A methionine just ahead of the three C-terminal glycines is the most distinctive residue of the site examined here on ThiS, a small bacterial sulfur carrier of thiamine biosynthesis. The binder was an antibody Fv, numbered sequentially along each chain. All structures and outcomes were computed, and none rests on a binding measurement.

Target sequence: MNLIINGENREIIHSSTVLELLQELSLNPEITIVERNLEIVGKELYGNEPIAAGDAIEIIRFMGGG

Starting design: VH: QVQLQQSGPEDVKPGASVKISCKASGYPIKSQIGFWNWVKQSPGKGLEWLAHIDPYGTTKYNPSLKSRATLTVDKSSSTVYLELRSLTSEDSSVYYCARFQNYVGTPDTSYWGQGTTVTVSS VL: DIVMTQTPSSLPVSLGDQASISCRSSQSLLDDFGVDVLEWYLQKPGQSPKLLIYKASNRMSGVPDRFSGSGSGTDFTLKISRVEAEDLGIYYCFQTYENPLTFGAGTKLELK

The two are predicted to dock like this:
């Protein structure tokens, strides 16, 4: 599926949740913050938050450790 | 383009409190994904990070503030506030607000206000 | 707290000189992803700080290629290959690896 990640179109092959997306991108969930379609996704929800084609995903690193 | 507009200069006496504001406007500010920060600069001196609030609403403060500061956000107006209490002459400085986004896989962003001068005089 | 040590504190130059500014952190800024969480800022007189370099070596859009950042872990360098008048001001390194976030003390780039 294609997502808009940090303003750029990206093809994602192996993921259906936010957690799986972070794993596919080789990102550490403990130091990331994710916004899906202008809604902050709580870290406890990563494993259950679905992603869909055309989703706008913003991913930043935590500042100041985790 | 994002613009951060800060409230005007403050002249206050020792022991007083001030509350400075920082209003964000411009395209991408609808996103909640950013850290709001306050940074102090004393006359002729360097920059000192004071505080930030993360996208979850958690605030962190530099211990140098000794619990004399409160950072708040009004999401409806895209305005960030810094309240400083029990002011001394050491607090006379320019105070900047800044919004940082440490993106993954794309360039970071760093937006700064014009600064607010606070003068504490007896 | 992570201490950021900048040298020199003042760097007098002639226009067209190469300039080199050092920043050393008291602990590694290299994160688990292999990213150095280190930024360089320039503050010109009367202006707010402006981000030049993020993640140790990446230039922000609009920053001339005469600016280059290098280094990793604890030792970082900002180089300006040919100083122009618009480059004068105070340079700060900044770490966002851990709280409190800390700046270096600054390096003033000024004409001889």
């Amino acid at each position: 599926m294609n997502l808009i990640i940090n303003g750029e179109n990206r093809e994602i092959i192996h993921s259906s949740t936010v957690l799986e997306l972070l794993q596919e991108l080789s990102l550490n969930p403990e130091i990331t913050i994710v916004e899906r379609n202008l809604e902050i996704v709580g870290k406890e929800l990563y494993g259950n938050e679905p992603i869909a084609a055309g989703d706008a995903i913003e991913i930043i690193r935590f500042m100041g450790g985790g | 383009q994002v613009q951060l507009q800060q409230s005007g200069p403050e002249d206050v006496k020792p022991g007083a409190s001030v509350k400075i504001s920082c209003k964000a406007s411009g395209y991408p500010i609808k996103s909640q994904i950013g850290f709001w920060n306050w940074v102090k600069q004393s006359p002729g001196k360097g920059l000192e990070w004071l505080a930030h609030i993360d996208p979850y609403g958690t605030t962190k403060y530099n211990p140098s503030l000794k619990s004399r500061a409160t950072l708040t956000v009004d999401k409806s107006s895209s305005t960030v506030y810094l309240e400083l209490r029990s002011l001394t002459s050491e607090d006379s400085s320019v105070y900047y607000c800044a919004r940082f986004q440490n993106y993954v896989g794309t360039p970071d962003t760093s937006y700064w206000g014009q600064g607010t001068t606070v003068t504490v005089s007896s | 707290d992570i201490v950021m040590t900048q040298t020199p504190s003042s760097l007098p130059v002639s226009l067209g000189d190469q300039a080199s500014i050092s920043c050393r952190s008291s602990q590694s800024l290299l994160d688990d992803f292999g990213v150095d969480v280190l930024e360089w800022y320039l503050q010109k007189p009367g202006q707010s700080p402006k981000l030049l370099i993020y993640k140790a070596s990446n230039r922000m859009s609009g920053v001339p290629d005469r600016f280059s950042g290098s280094g990793s872990g604890t030792d970082f360098t900002l180089k300006i290959s040919r100083v122009e008048a618009e480059d004068l001001g105070i340079y700060y390194c900044f770490q966002t690896y851990e709280n409190p976030l800390t700046f270096g003390a600054g390096t003033k780039l000024e004409l001889k």

That methionine, target M63, initially lay among heavy-chain F35, H52, F100 and N102 and light-chain T96 and L101. The heavy chain also covered a hydrophobic patch around target I33, I40, I60 and F62, while the light chain met target L27, N28, R61 and the glycine tail. Each mutant was made from the best design so far and compared with it.

## Heavy-chain Q101W and light-chain Y97N

Computed binding went down with heavy-chain Q101W and light-chain Y97N. The tryptophan packed against target I60, which the glutamine had only grazed. The asparagine kept the backbone hydrogen bond to target G65 and added a bond to target R61. These gains do not explain the decline, and neither edit was tested alone.

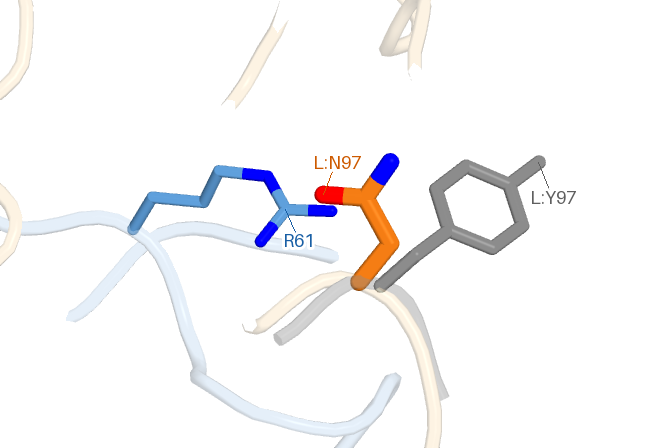
Light-chain Y97N beside target R61, with the old side chain gray, the new one orange and target residues blue. Here and below, any dashes link polar atoms that lie close in one sampled model; only those that persist from model to model count as bonds in the text.

## Heavy-chain Y103Q

Heavy-chain Y103Q was computed to be unfavorable. The tyrosine had rested on target N6 and I60 and hydrogen-bonded to target E58, whereas the glutamine only brushed them. Light-chain L101 also lost contact with target M63. Glutamine apparently gave up the ring's interactions without offering anything in exchange.

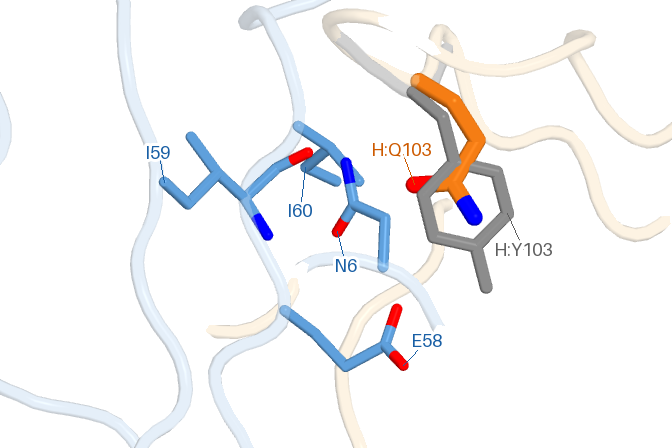
Heavy-chain Y103Q with target N6, E58, I59 and I60.

## Heavy-chain S31T

With heavy-chain S31T, computed binding stayed about level. Threonine, like serine, carries a hydroxyl, and it preserved the hydrogen bond to target E35. Its extra methyl group found no new partner, and heavy-chain T106 slipped off target N6. The edit was not retained.

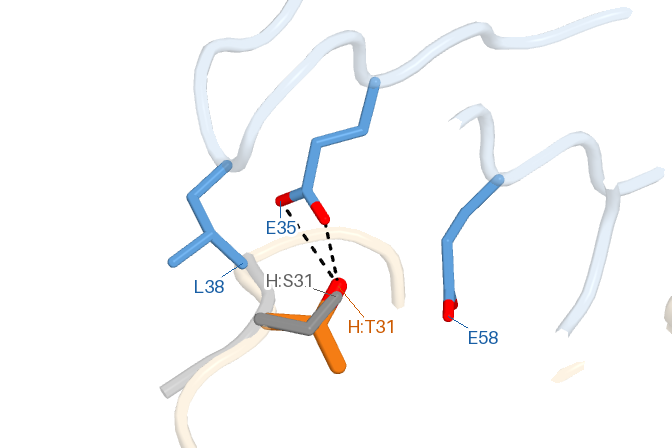
Heavy-chain S31T with target E35, L38 and E58.

## Heavy-chain Y103R

Heavy-chain Y103R was computed to be roughly neutral and was not kept. The arginine gave up the tyrosine's packing and its bond to target E58, but hydrogen-bonded to the backbone of target N6, while heavy-chain N102 gained contact with target R61. These replacements may have supplied the compensation that glutamine lacked.

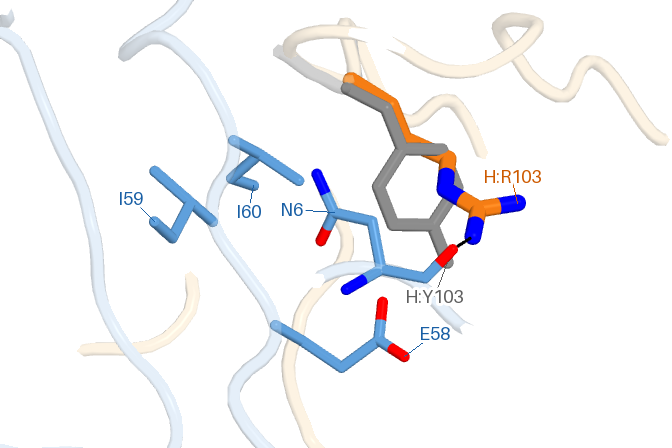
Heavy-chain Y103R with target N6, E58, I59 and I60.

## Heavy-chain F35L and light-chain Y97R

Computed binding went down sharply when heavy-chain F35L was combined with light-chain Y97R. The phenylalanine had lain against target I33, I60, F62 and M63, and the tyrosine had formed a backbone bond with target G65. The mutant could not be placed reliably on the target, so its contacts are unknown. A smaller leucine might underfill the hydrophobic center, but the arginine could also have contributed.

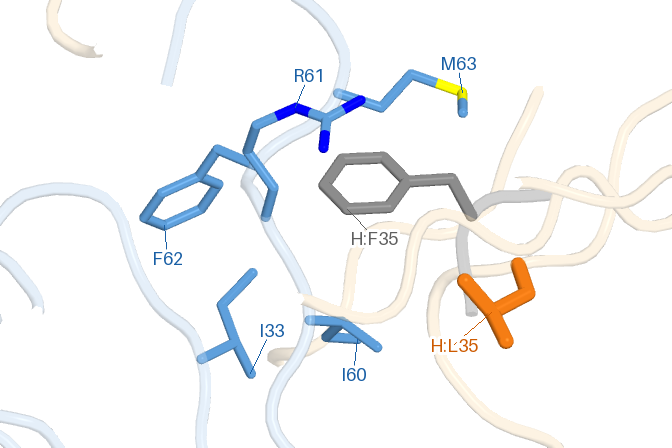
Heavy-chain F35L with target I33, I60, R61, F62 and M63.

## Heavy-chain Y103F and light-chain D32E

Heavy-chain Y103F with light-chain D32E left computed binding essentially unchanged, and neither was adopted. Phenylalanine kept the packing on target N6 and I60 but had no hydroxyl for target E58. The longer glutamate reached target N28 with a hydrogen bond, while light-chain D31 lost its packing on target R61. Together with the arginine mutant, this suggests that the bond to target E58 was dispensable.

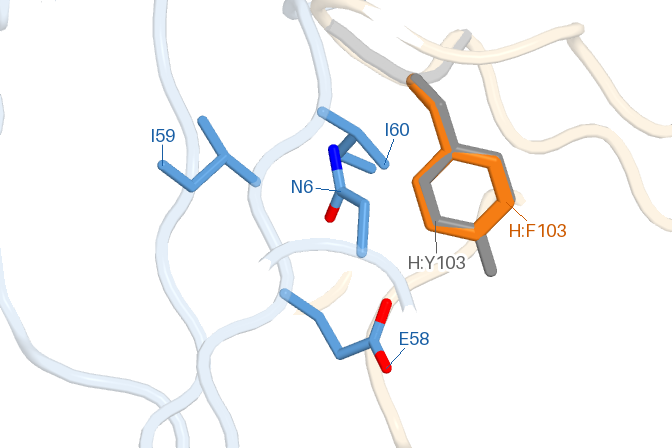
Heavy-chain Y103F with target N6, E58, I59 and I60.

## Light-chain F33W and T96N

Light-chain F33W/T96N was computed to be strongly unfavorable. The tryptophan retained the phenylalanine's contacts with target L27, N28 and I31 and extended to target T32. The asparagine, like the threonine, touched target M63 and made a backbone bond with target G64. Nothing in these contacts accounts for so large a drop, which cannot be assigned to either edit.

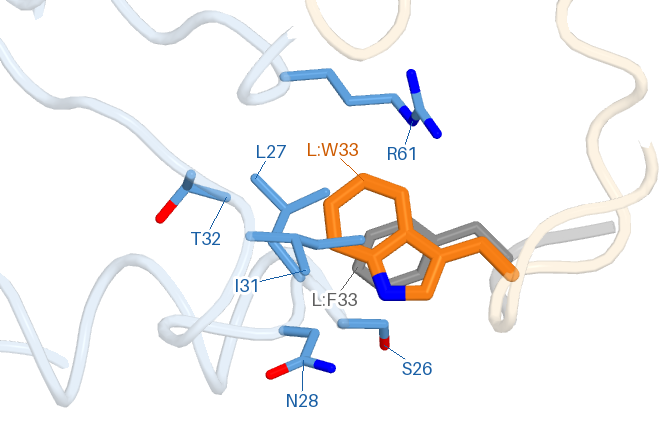
Light-chain F33W with target S26, L27, N28, I31, T32 and R61.

## Heavy-chain G105F

Computed binding went up with heavy-chain G105F, and this mutant became the best design so far. The glycine had made no stable contact, whereas the phenylalanine lay against target R10, L25 and L27. Two leucines and the aliphatic stem of an arginine suit an aromatic ring, so covering this surface probably produced the gain. Nearby contacts shifted too: heavy-chain V104 exchanged target I60 for R61, and heavy-chain T106 left target N6.

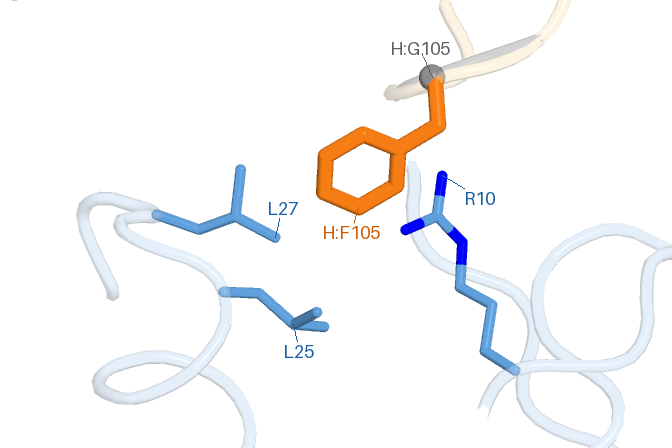
Heavy-chain G105F with target R10, L25 and L27.

## Heavy-chain N102Q and light-chain F33N

Heavy-chain N102Q with light-chain F33N was computed to be favorable, and both were carried forward. The glutamine preserved the backbone bond with target R61 and the packing on target M63. Where the phenylalanine had leaned on target L27 and N28, the asparagine touched L27 and I31 and hydrogen-bonded to the N28 backbone. Light-chain D32 also gained a bond to target N28. This exposed loop may suit polar partners, although the two edits were never separated.

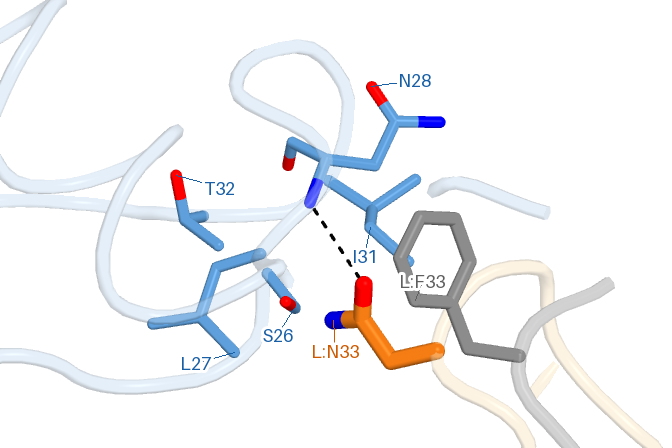
Light-chain F33N with target S26, L27, N28, I31 and T32.

## Heavy-chain Y103G and F105L

Heavy-chain Y103G/F105L sent computed binding steeply down. Glycine abandoned the tyrosine's packing on target N6 and I60, and leucine only skimmed the area around target R10 and L25 that the phenylalanine had covered. Heavy-chain V104, between them, lost its backbone bond with target I59. Removing both rings probably loosened the CDR-H3 loop, with glycine's flexibility perhaps adding to the cost.

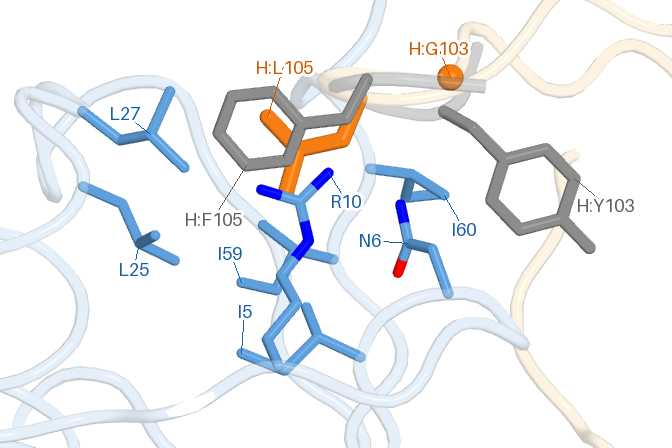
Heavy-chain Y103G/F105L with target I5, N6, R10, L25, L27, I59 and I60.

## Light-chain D31N and D32G

Computed binding held about steady with light-chain D31N/D32G, which was set aside. The asparagine lost the salt bridge to target R61 but stayed on target I31 and reached G66, while the glycine gave up the hydrogen bond to target N28. Heavy-chain Q102 and light-chain T96 formed new hydrogen bonds to target R61, possibly offsetting these losses.

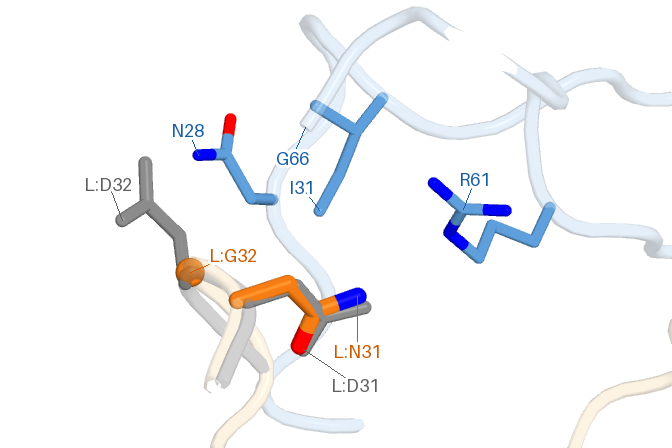
Light-chain D31N/D32G with target N28, I31, R61 and G66.

## Heavy-chain T106V and light-chain D32S

Combining heavy-chain T106V with light-chain D32S made computed binding go up, and the mutant became the best design so far. Valine, similar to threonine in shape but nonpolar, kept the contact with target E8 and added target N6. Serine maintained the hydrogen bond to target N28 with less packing and no charge. Light-chain D31 regained packing on target R61, while light-chain N33 left target I31. A closer fit at target N6 may have helped, but either edit could be responsible.

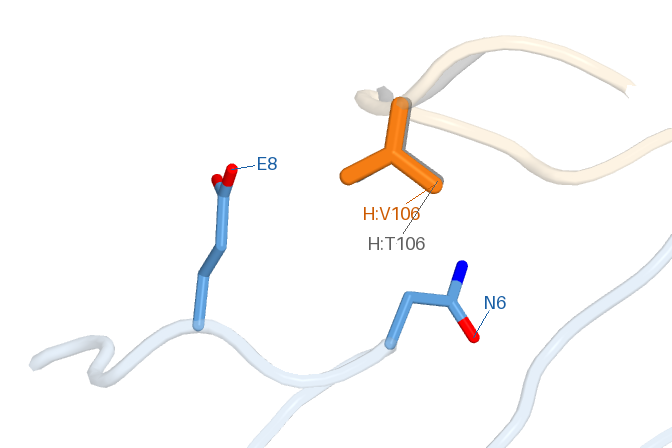
Heavy-chain T106V with target N6 and E8.

## Heavy-chain I33K and light-chain Y97R

Heavy-chain I33K with light-chain Y97R was computed to be unfavorable. The isoleucine had nestled among target I33, V34, E35, I40, E58, I59 and I60; the lysine merely grazed I40. Neighboring heavy-chain Q32 lost its hold on target E35, L38 and I40. The arginine kept the backbone bond to target G66 but not to G65. A charged lysine probably fitted this largely hydrophobic patch poorly, although the arginine's share is unknown.

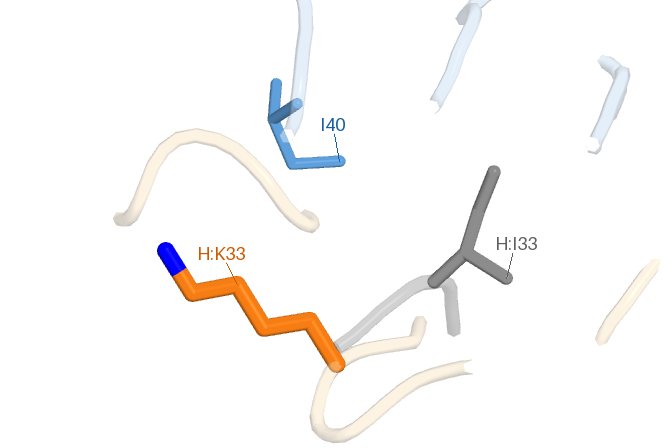
Heavy-chain I33K with target I40, the old binder superimposed on the new pose.

## Heavy-chain S31H

Heavy-chain S31H made little difference to computed binding and was not kept. Histidine preserved the hydrogen bond to target E35 and added packing on target E35, L38 and E58, while heavy-chain I33 lost target I40. Serine, threonine and histidine all made that bond and fared alike, suggesting that size mattered little here.

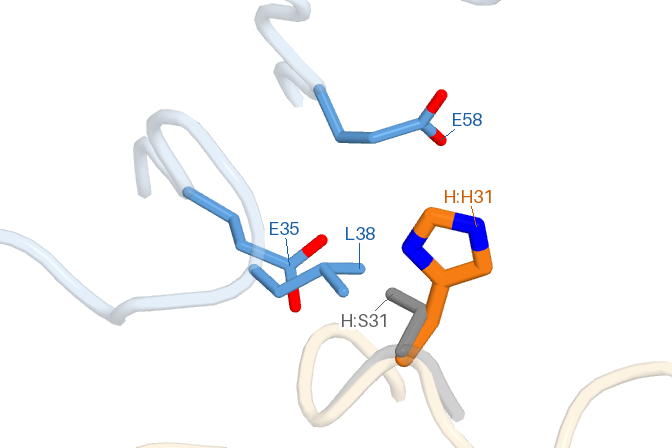
Heavy-chain S31H with target E35, L38 and E58.

## Light-chain E98D

Light-chain E98D was computed to be about neutral and was likewise left out. Both acidic residues made only glancing contact with target G64, so shortening the side chain presumably had little to disturb.

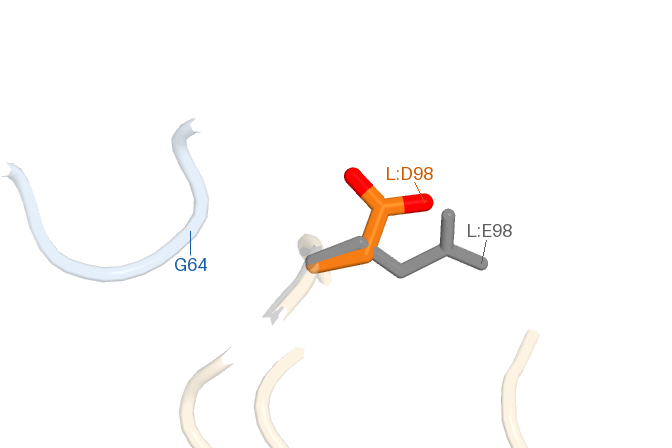
Light-chain E98D with target G64.

## Heavy-chain V104T and F105L

Computed binding went down with heavy-chain V104T/F105L. The valine had packed on target L27 and I59 and used its backbone to bond with target N6 and I59; threonine kept only the L27 contact. Leucine touched target R10 but, unlike phenylalanine, did not pack on L25 or L27. Heavy-chain I33 also lost target I40 and I59. A hydroxyl in a nonpolar setting and the missing ring are both plausible causes.

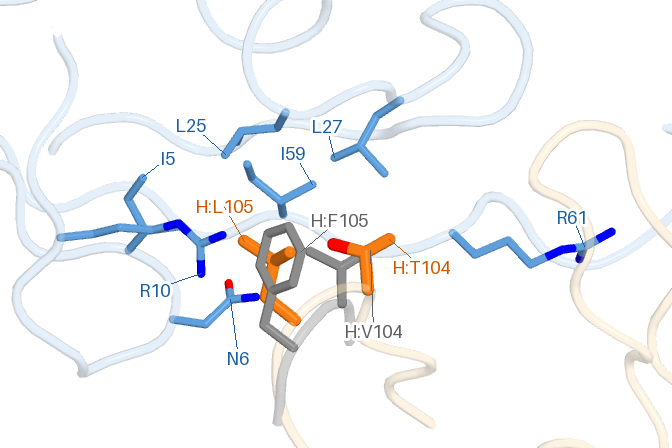
Heavy-chain V104T/F105L with target I5, N6, R10, L25, L27, I59 and R61.

## The resulting design and the site's preferences

The best design overall carried heavy-chain N102Q/G105F/T106V and light-chain D32S/F33N. Its computed binding was far above that of the start, and its interface was predicted with confidence.

Final design: VH: QVQLQQSGPEDVKPGASVKISCKASGYPIKSQIGFWNWVKQSPGKGLEWLAHIDPYGTTKYNPSLKSRATLTVDKSSSTVYLELRSLTSEDSSVYYCARFQQYVFVPDTSYWGQGTTVTVSS VL: DIVMTQTPSSLPVSLGDQASISCRSSQSLLDSNGVDVLEWYLQKPGQSPKLLIYKASNRMSGVPDRFSGSGSGTDFTLKISRVEAEDLGIYYCFQTYENPLTFGAGTKLELK

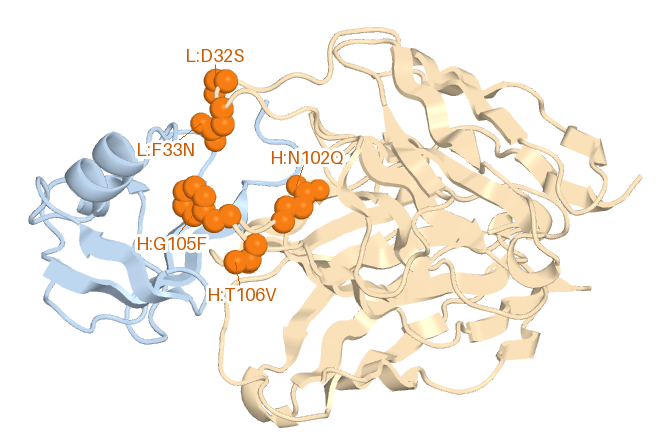
The whole final complex, with the target pale blue, the binder pale orange and side chains differing from the start shown as orange spheres.

The predictions favor a hydrophobic center, with heavy-chain I33 and F35 covering target I33 and I60, and F35 extending to F62 and M63. They favor an aromatic ring at heavy-chain 105 against target R10, L25 and L27, the only gain traced to a single edit. Beside it, the preferred design had valines at heavy-chain 104 and 106, and backbone bonds from CDR-H3 to target N6, I59 and R61. Heavy-chain 103 accepted tyrosine, arginine or, in a paired edit, phenylalanine.

At the edges, the predictions favor small polar residues at light-chain 32 and 33 facing target N28, a hydrogen-bonding side chain at heavy-chain 31 for target E35, and backbone pairing of light-chain T96 and Y97 with the glycine tail. They argue against glutamine at heavy-chain 103 and, less certainly because the edits came in pairs, against a charge at heavy-chain 33, smaller side chains at heavy-chain 35 or 105, glycine at heavy-chain 103, threonine at heavy-chain 104, replacing light-chain Y97, and the light-chain F33W/T96N combination.